The binder covers a mostly apolar patch on RNA 2',3'-cyclic phosphodiesterase from Kouleothrix, an enzyme that acts on RNA ends. The centre of the patch is a helix rich in alanine and valine, flanked by proline-bearing loops and a scatter of charged residues. Every structure and every outcome described here is computed, not measured, and may be mistaken.

The target sequence, which may be one domain of the protein, is: MDTYRLFIAAPLPATVKAALVVAQQRFRRGGAPIKWAAPETMHLTLRFLGETAPNLLPALSAAIGQACAAFRAFRLSLTQIGAFPNLRQPTVVWAGVGGDTTTLTQLAAALDPSLAALGFTSERRPFRPHLTLGRARREATPTAIERLGDLLRALPQLPPIEWEIHEIMLFRSELRPAGAIYSAIAAYRLQDE

The starting binder, a 63-residue minibinder, is: EPTVEEVKAMSRDERHALYEDVEDEVERRLGGREPSFATIREIAEAMIAGELTPEVAREIAER

Predicted starting complex, target first:
């Protein structure tokens, strides 16, 4: 059975991706034990859907479009560099998101009823919007991880770039030897501001 | 539109405010297509150099 690995996300404008690349470069020079996200994989995830049968795509598209139609375009901003689970044990390095995060959170939540009606399991974890910059390599030593934590704490603020979220996309993820590749299947516009 | 010289003279906050105009130019030229890796790299290089203007972004996106 062929399935698509799908997720719902807001695309990032070129200037935001460029700012994230600039931030990554500061860590690259230090030899940090991070597998850095490629710019083409950078996005703001709203919901992971997992393995999905392709014949569900029309119903999924209608459900996402309906949820999005209730929302106006809104603005977000970059904030600080952070890490999951925390800066002492950084396994995921991310850029934070500010601005109208209330609308962002409401939009992510609005997808739940539509997706549940299609058989997707409800997301139980709190929505924590972030822009992944990289992930700690499996072979990183505890000393290297601690040093990375020190570097993260010393970083200056990100440029306070703002951008508009005016559409959400359905993405397909395909795992390749060199890493995941993402392709946009569909886009769904929000109402004009 | 500001020139490269004018952008180099801007404060960090002034340059960041300009990036909305830069973003509009890139979107206009790409017509909804995703920017390539090369496009993102060139924008990042111009940003680092303090030379990112709407005109520079337009030129980058047309390549």
């Amino acid at each position: 059975m062929d399935t698509y690995r799908l997720f719902i996300a807001a695309p990032l404008p070129a200037t935001v991706k460029a700012a994230l690349v600039v931030a990554q470069q500061r860590f690259r020079r230090g030899g940090a034990p991070i597998k850095w996200a490629a710019p083409e994989t950078m996005h703001l995830t709203l919901r992971f859907l997992g393995e999905t049968a392709p014949n569900l795509l029309p119903a999924l598209s209608a459900a996402i479009g309906q949820a999005c139609a209730a929302f106006r375009a809104f603005r977000l901003s970059l904030t600080q560099i952070g890490a999951f689970p925390n800066l002492r044990q950084p396994t995921v390095v991310w850029a934070g998101v500010g601005g109208d995060t209330t609308t962002l959170t409401q939009l992510a939540a609005a997808l739940d009823p539509s997706l549940a009606a299609l058989g997707f399991t409800s997301e139980r974890r709190p929505f924590r919007p972030h822009l992944t910059l990289g992930r700690a390599r499996r072979e990183a030593t505890p000393t290297a991880i601690e040093r990375l934590g020190d570097l993260l704490r010393a970083l200056p603020q990100l440029p306070p770039i703002e951008w508009e979220i005016h559409e959400i996309m359905l993405f397909r993820s395909e795992l390749r030897p060199a890493g995941a590749i993402y392709s946009a299947i569909a886009a769904y516009r929000l109402q004009d501001e | 539109e500001p020139t490269v010289e004018e952008v180099k003279a801007m404060s960090r906050d002034e340059r960041h405010a300009l990036y909305e105009d830069v973003e509009d130019e890139v979107e206009r030229r790409l017509g909804g297509r995703e920017p390539s890796f090369a496009t993102i790299r060139e924008i990042a290089e111009a940003m680092i150099a303090g030379e990112l203007t709407p005109e520079v972004a337009r030129e980058i996106a047309e390549r």

Two binder helices make most of the modelled contact. On helix 2, Tyr19 lies against the target's Thr15 and Ile161, Val22 against Thr15, and Glu23 against Pro13, while Glu20 forms a salt bridge with the target's Arg75. On helix 3, Phe37 meets the target's Pro39, and Ile40, Ile43, Ala44 and Met47 line the target helix around Ala14, Ala18 and Val21. Between the helices, binder Glu34 pairs with the target's Lys17. This design is the first parent.

The first candidate carries two swaps, histidine 16 to asparagine on helix 2 and isoleucine 48 to aspartate on helix 3. His16 rests on the target's Pro159 and Pro160, and Ile48 on its Val22. The pair is predicted to bind more tightly, and the candidate becomes the parent. Asn16 now packs on the target's Ile161 and hydrogen-bonds to the backbone of Glu162, while Asp48 keeps its contact with Val22. The new polar contact at 16 may help, though the two swaps are not separated.

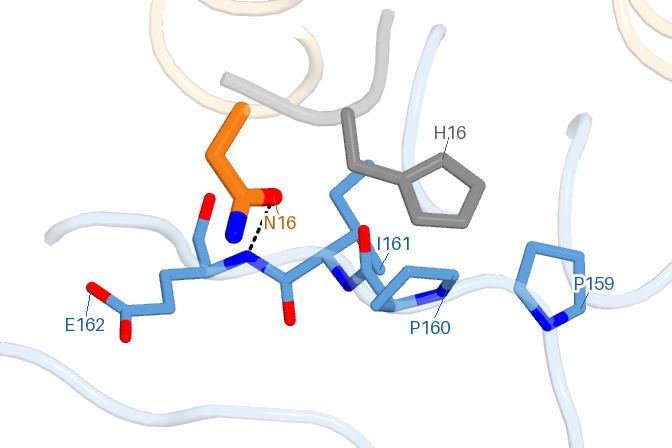
Binder histidine 16 to asparagine, with the old side chain gray, the new one orange and target residues Pro159, Pro160, Ile161 and Glu162 blue. These views use one predicted model apiece and draw its polar contacts as dashes; the description keeps to bonds found in a majority of the models.

The next candidate combines glutamate 23 to tyrosine with arginine 41 to glutamate. In the parent, Glu23 packs on the target's Pro13 and Ala14 and hydrogen-bonds to the backbone of Ala14 and Thr15; Arg41, on helix 3, has no steady target contact. Predicted affinity is much lower, and the parent stands. The model does not settle on a reliable placement for the binder, so no new contacts can be read. Tyrosine's bulk in a close-fitting spot is a plausible cause.

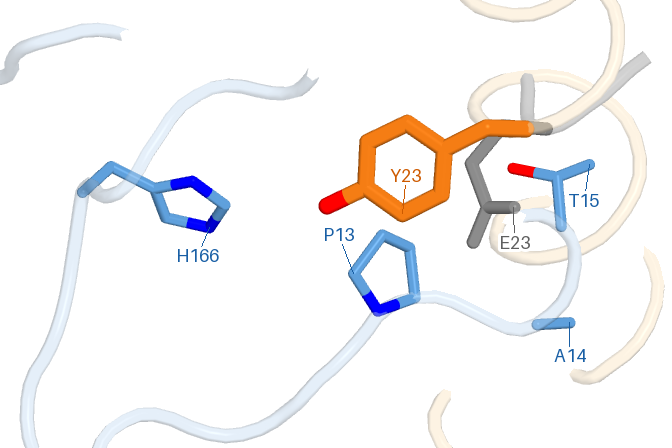
Binder glutamate 23 to tyrosine, beside target residues Pro13, Ala14, Thr15 and His166.

Glutamate 20 to arginine and threonine 39 to isoleucine come together in the third candidate. Glu20 holds the salt bridge with the target's Arg75, and Thr39 touches nothing steadily. The candidate ranks better and is carried forward. Arg20 now sits near Arg75 with the same charge, and Ile39 still makes no steady contact. The contacts do not explain the gain.

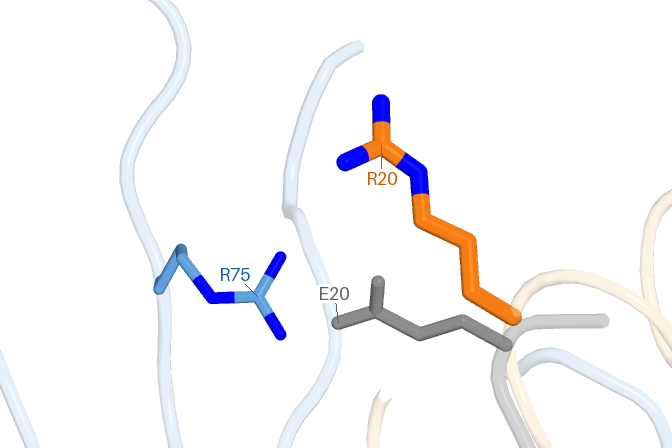
Binder glutamate 20 to arginine, beside the target's Arg75.

In the fourth candidate, tyrosine 19 and isoleucine 40 both change to lysine. Tyr19 packs on the target's Thr15 and Ile161, and Ile40 on its Ala14, Lys17 and Pro39. The modelled interface deteriorates badly, with no dependable pose, and the parent is kept. Two positive charges probably suit these largely apolar contacts poorly, the more so at 40, where the target's Lys17 is close.

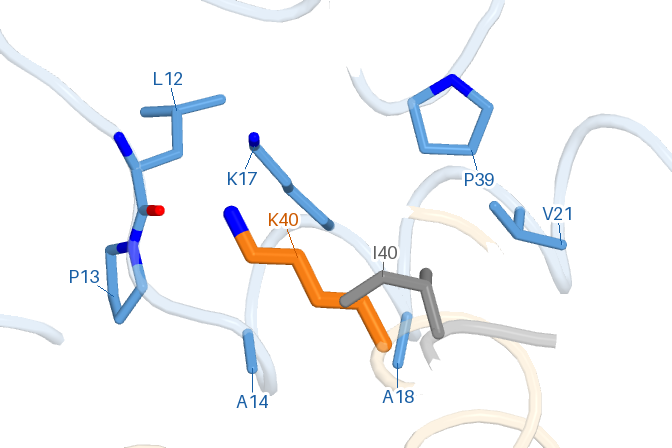
Binder isoleucine 40 to lysine, modelled on the parent's pose, near target residues Ala14, Lys17, Ala18 and Pro39.

Methionine 47 to tryptophan and aspartate 48 to valine form the fifth candidate. Met47 packs on the target's Thr15, Ala18, Ala19 and Ile161; its neighbour Asp48 touches Val22 and pairs with the target's Arg26. This candidate is predicted to bind far more weakly, and the parent is unchanged. Again the binder has no trustworthy placement. Tryptophan is much larger than methionine, and may be too large for this spot.

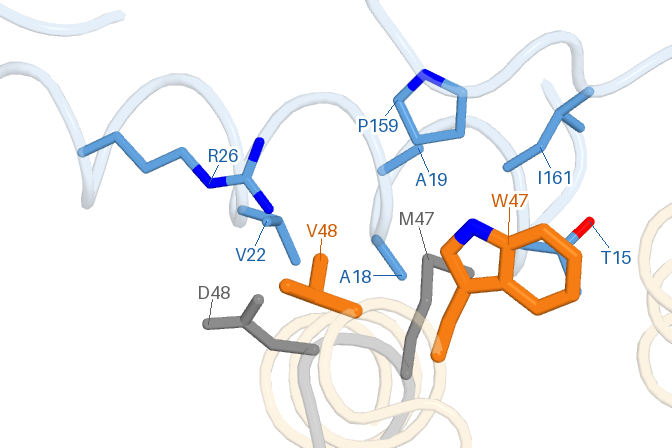
Binder methionine 47 to tryptophan and aspartate 48 to valine, modelled on the parent's pose, near target residues Ala18, Val22, Arg26 and Ile161.

The sixth candidate pairs phenylalanine 37 to methionine with aspartate 48 to asparagine. Phe37 packs on the target's Pro39, and Asp48 has the contacts just described. The swaps are expected to reduce affinity, and they are dropped. Met37 still reaches Pro39 and Asn48 still reaches Val22, but the salt bridge with Arg26 is gone, and binder Arg41 comes near the target's Arg28, a like charge. Loss of the aromatic ring at 37 may contribute.

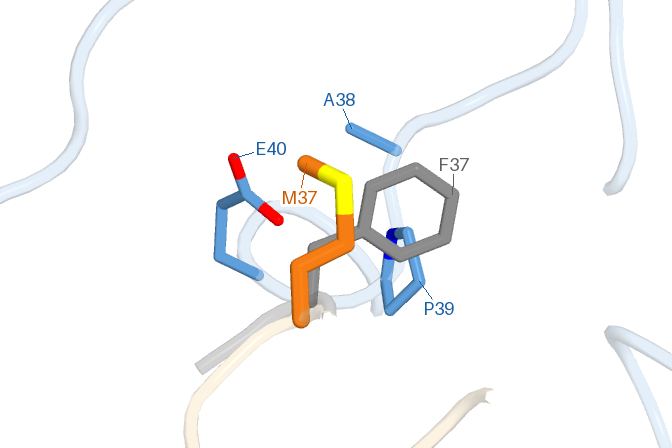
Binder phenylalanine 37 to methionine, beside target residues Ala38, Pro39 and Glu40.

Next, phenylalanine 37 to tyrosine is tried with methionine 47 to phenylalanine. The old side chains pack on the target's Pro39 and on its Thr15, Ala18, Ala19 and Ile161, respectively. The candidate ranks much worse than the parent, which remains in place. Tyr37 keeps Pro39, whereas Phe47 touches Ala19, Pro159 and Ile161 and gives up Thr15 and Ala18. The bulkier ring at 47 seems a poorer fit than methionine, although the swap at 37 could share the blame.

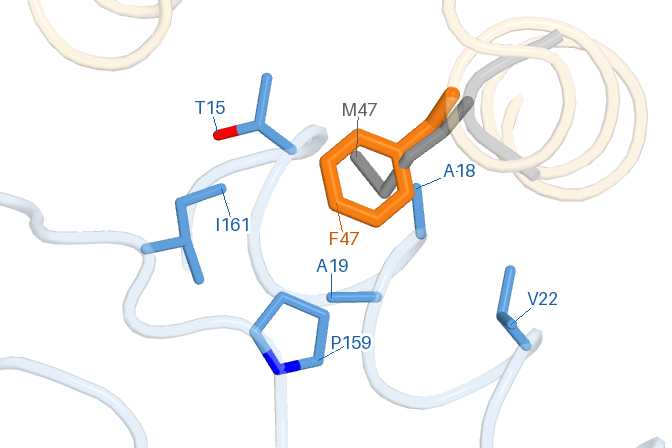
Binder methionine 47 to phenylalanine, among target residues Thr15, Ala18, Ala19, Pro159 and Ile161.

Four swaps make up the eighth candidate: arginine 12 to proline, aspartate 21 to glutamate, isoleucine 43 to leucine and proline 54 to leucine. Arg12 packs on the target's Pro160 and Ile43 on its Ala18, while Asp21 and Pro54 have no steady target contact. The modelled interface improves, and all four swaps enter the parent. Yet Pro12 makes only slight contact with Pro160, Leu43 only grazes Ala14 and Ala18, and positions 21 and 54 remain without contact. Nothing in these contacts accounts for the improvement.

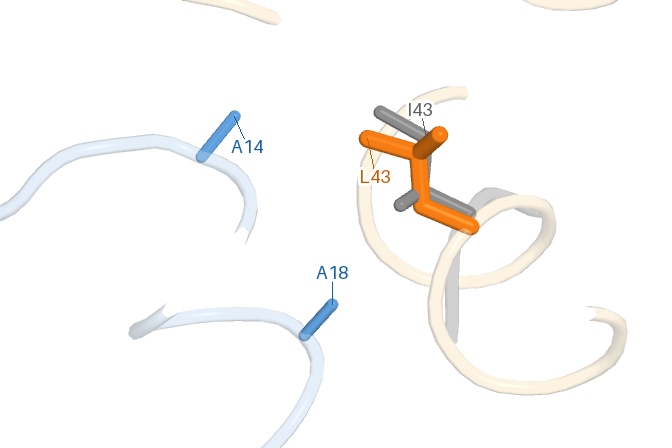
Binder isoleucine 43 to leucine, beside target residues Ala14 and Ala18.

The ninth candidate changes helix 3 at four places: phenylalanine 37 to leucine, arginine 41 to lysine, leucine 43 to histidine and aspartate 48 to glutamate. Of the old residues, Phe37 packs on the target's Pro39, Leu43 lightly on Ala14 and Ala18, and Asp48 on Val22 with its salt bridge to Arg26; Arg41 is free. Predicted affinity is far lower, and the parent holds. Leu37 touches the target's Pro39 and Glu40, His43 packs on Ala14, and Glu48 pairs with Arg29 instead of Arg26. Elsewhere, binder Asn16 loses its packing on Ile161 and Glu162, and Tyr19 loses Thr15. Replacing the aromatic ring at 37 is one possible cause among several.

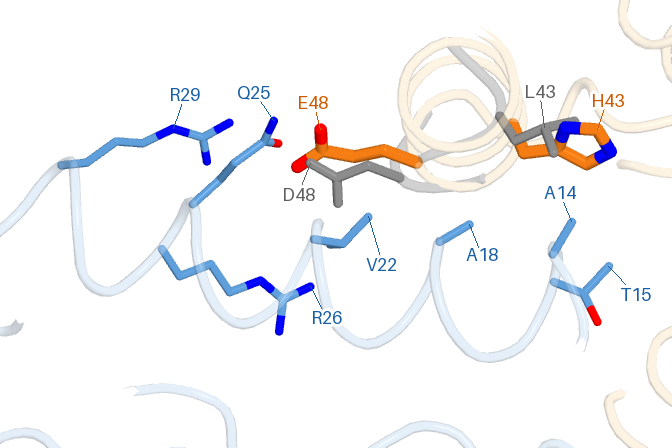
Binder leucine 43 to histidine and aspartate 48 to glutamate, near target residues Ala14, Val22, Arg26 and Arg29.

Proline 12 to leucine and aspartate 48 to isoleucine come next. Pro12 lies lightly against the target's Pro160; Asp48 packs on Val22 and pairs with Arg26. The candidate is predicted to bind much more weakly, leaving the parent as it was. Leu12 packs more fully on Pro160, and Ile48 stays on Val22, but binder Asn16 and Met47 both lose Ile161. Those losses fit the result without showing which swap matters.

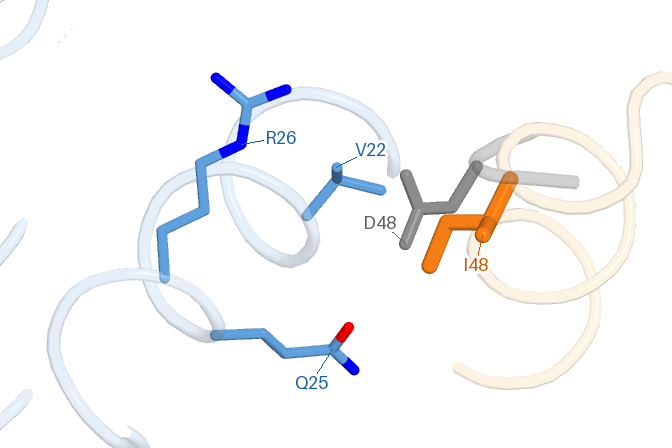
Binder aspartate 48 to isoleucine, near target residues Val22, Gln25 and Arg26.

Valine 22 to leucine and leucine 43 to tryptophan are tried together. Val22 packs on the target's Thr15, and Leu43 only skims Ala14 and Ala18. The modelled interface collapses, with no placement to rely on, and the parent stays. Both new side chains are larger, tryptophan greatly so, and excess bulk is a reasonable suspicion.

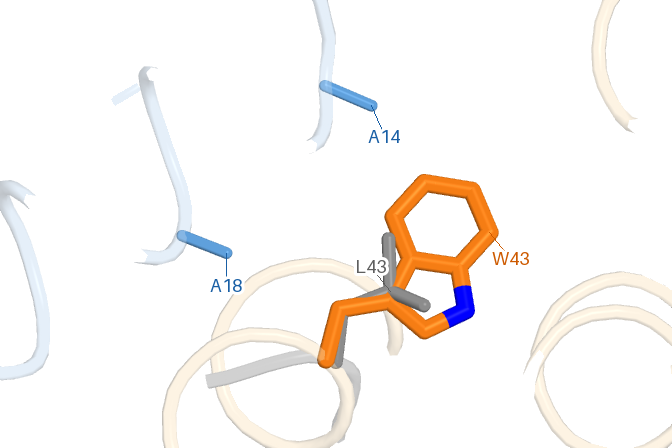
Binder leucine 43 to tryptophan, modelled on the parent's pose, beside target residues Ala14 and Ala18.

The twelfth candidate has four swaps: arginine 20 to tyrosine, glutamate 23 to alanine, phenylalanine 37 to threonine and methionine 47 to histidine. Arg20 packs on the target's Arg75 despite the like charge. Glu23 holds the backbone of Ala14 and Thr15, Phe37 covers Pro39, and Met47 sits among Thr15, Ala18, Ala19 and Ile161. The candidate ranks far worse, and the parent is retained. No pose is reliable. Alanine's side chain cannot hydrogen-bond as glutamate's does, which may be part of the loss.

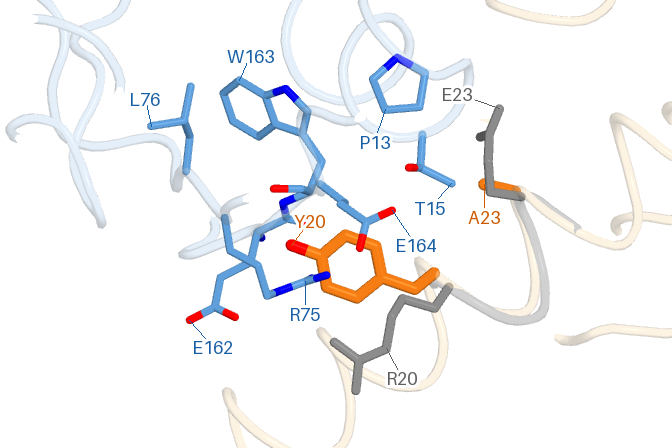
Binder arginine 20 to tyrosine and glutamate 23 to alanine, modelled on the parent's pose, near target residues Pro13, Thr15, Arg75 and Glu162.

Arginine 20 to glutamine and aspartate 48 to alanine follow. Arg20 lies by the target's Arg75, and Asp48 packs on Val22 and pairs with Arg26. Predicted affinity is essentially unchanged, and the parent is kept. Gln20 makes faint contact with Arg75, and Ala48 still packs on Val22, now joined by binder Met47. The salt bridges of Asp48 with Arg26 and of Glu34 with Lys17 both disappear, so neither appears essential in the model.

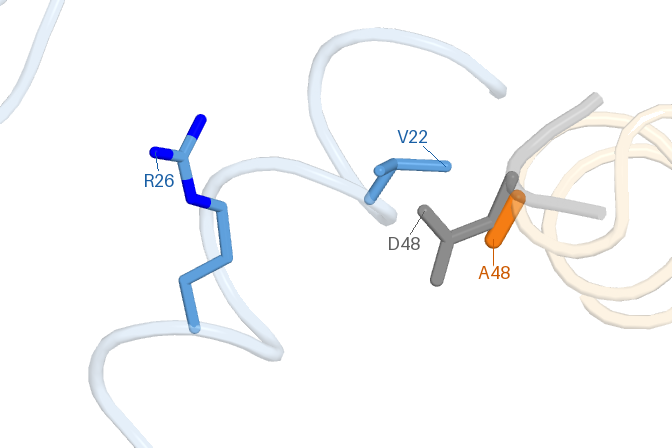
Binder aspartate 48 to alanine, beside target residues Val22 and Arg26.

The fourteenth candidate joins glutamate 23 to asparagine with glutamate 45 to alanine. Glu23 packs on the target's Pro13 and Ala14 and hydrogen-bonds to the backbone of Ala14 and Thr15; Glu45 has no steady contact. The swaps are expected to enhance affinity, and both are carried forward. Asn23 keeps the two backbone hydrogen bonds, adds one to Thr15 itself, and packs on Pro13 and Thr15. A compact, neutral, polar side chain seems well suited here, though the swap at 45 cannot be excluded as a contributor.

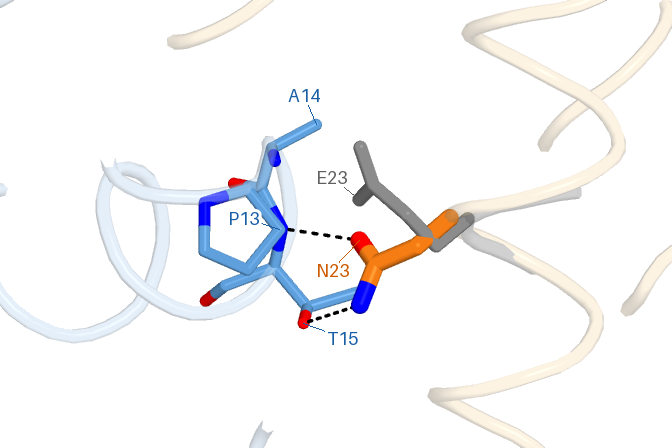
Binder glutamate 23 to asparagine, beside target residues Pro13, Ala14 and Thr15.

Proline 12 to leucine now appears with asparagine 23 to arginine. Pro12 makes slight contact with the target's Pro160, and Asn23 has the contacts just listed. This candidate is predicted to bind far more weakly than the parent, which does not change. Arg23 packs on the target's Pro13, Thr15 and Trp163 but makes none of asparagine's hydrogen bonds. Binder Arg20 gains a salt bridge with Glu162, while Asn16 loses its contacts with Ile161 and Glu162. Arginine's greater size may disturb the fit, but leucine 12 is also present.

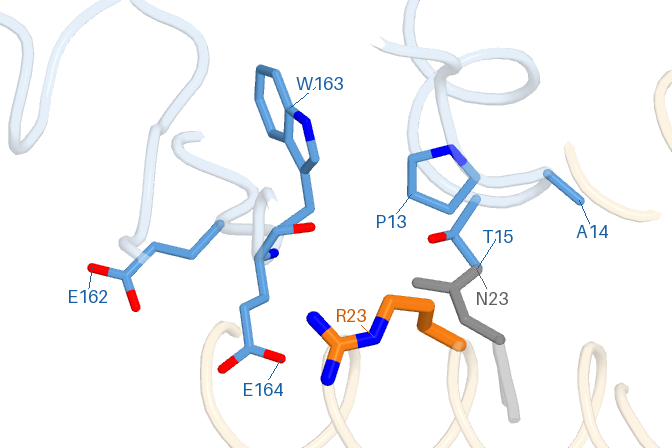
Binder asparagine 23 to arginine, near target residues Pro13, Thr15, Glu162 and Trp163.

The sixteenth candidate changes arginine 20 to tryptophan, asparagine 23 to valine, phenylalanine 37 to isoleucine and methionine 47 to leucine. Arg20 is near the target's Arg75, and Asn23 is hydrogen-bonded to Ala14 and Thr15. Phe37 packs on Pro39, its backbone hydrogen-bonded to Glu40, and Met47 sits among Thr15, Ala18, Ala19 and Ile161. The candidate ranks worse, and the parent stands. The binder adopts a different pose: Trp20 meets the target's Gln24, Gln25, Arg28 and Trp36, Val23 meets Val22 and Gln25, Ile37 meets Pro159 and Pro160, and Leu47 meets Lys17 and Ala18. Valine cannot replace asparagine's side-chain hydrogen bonds, one possible reason the old arrangement is not kept.

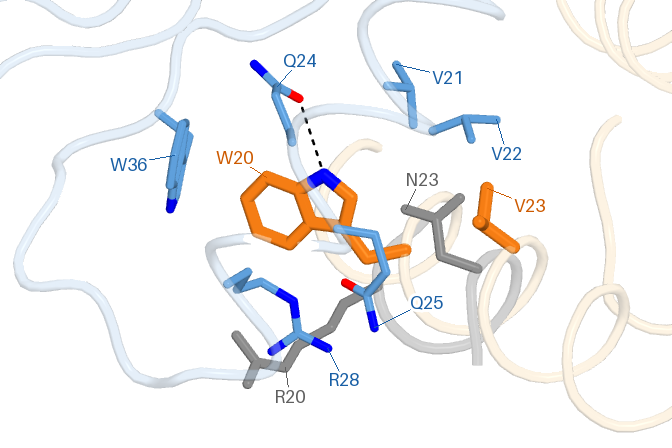
Binder arginine 20 to tryptophan and asparagine 23 to valine, with the old binder laid onto the new pose, near target residues Val22, Gln24, Gln25 and Trp36.

The overall best is therefore the parent that gained asparagine 23 and alanine 45, and it is predicted to bind far more tightly than the starting design: EPTVEEVKAMSPDERNALYREVNDEVERRLGGREPSFAIIRELAAAMDAGELTLEVAREIAER

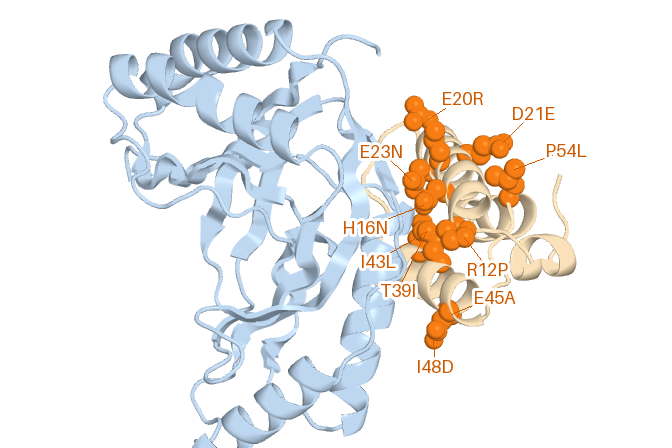
The whole complex, with the target pale blue, the binder pale orange and the side chains that differ from the starting design shown as orange spheres.

The predictions favor a binder that lays a snug, mainly apolar face on the target's alanine-rich helix. Tyr19, Val22, Ile40, Ala44 and Met47 carry much of it. Lysine at 19 and 40 fails in combination, and tryptophan, phenylalanine, histidine and leucine at 47 all occur in losing candidates, so methionine is the safest choice there. Phenylalanine is likewise favored at 37, against the target's Pro39, since all five replacements tried appear in candidates that lose, though never alone. At 43, a modest aliphatic side chain is preferable to histidine or tryptophan.

At the edge, the target's exposed backbone rewards compact polar groups: asparagine at 23, and probably at 16. Large side chains at 23 are best avoided, as are alanine and valine, which lack its hydrogen bonds. Positions 20 and 48 look more forgiving, since glutamine and alanine there together cost nothing in the model. Leucine at 12 accompanies two large losses and is a doubtful choice. Because most swaps were made in company, these are preferences to test one at a time.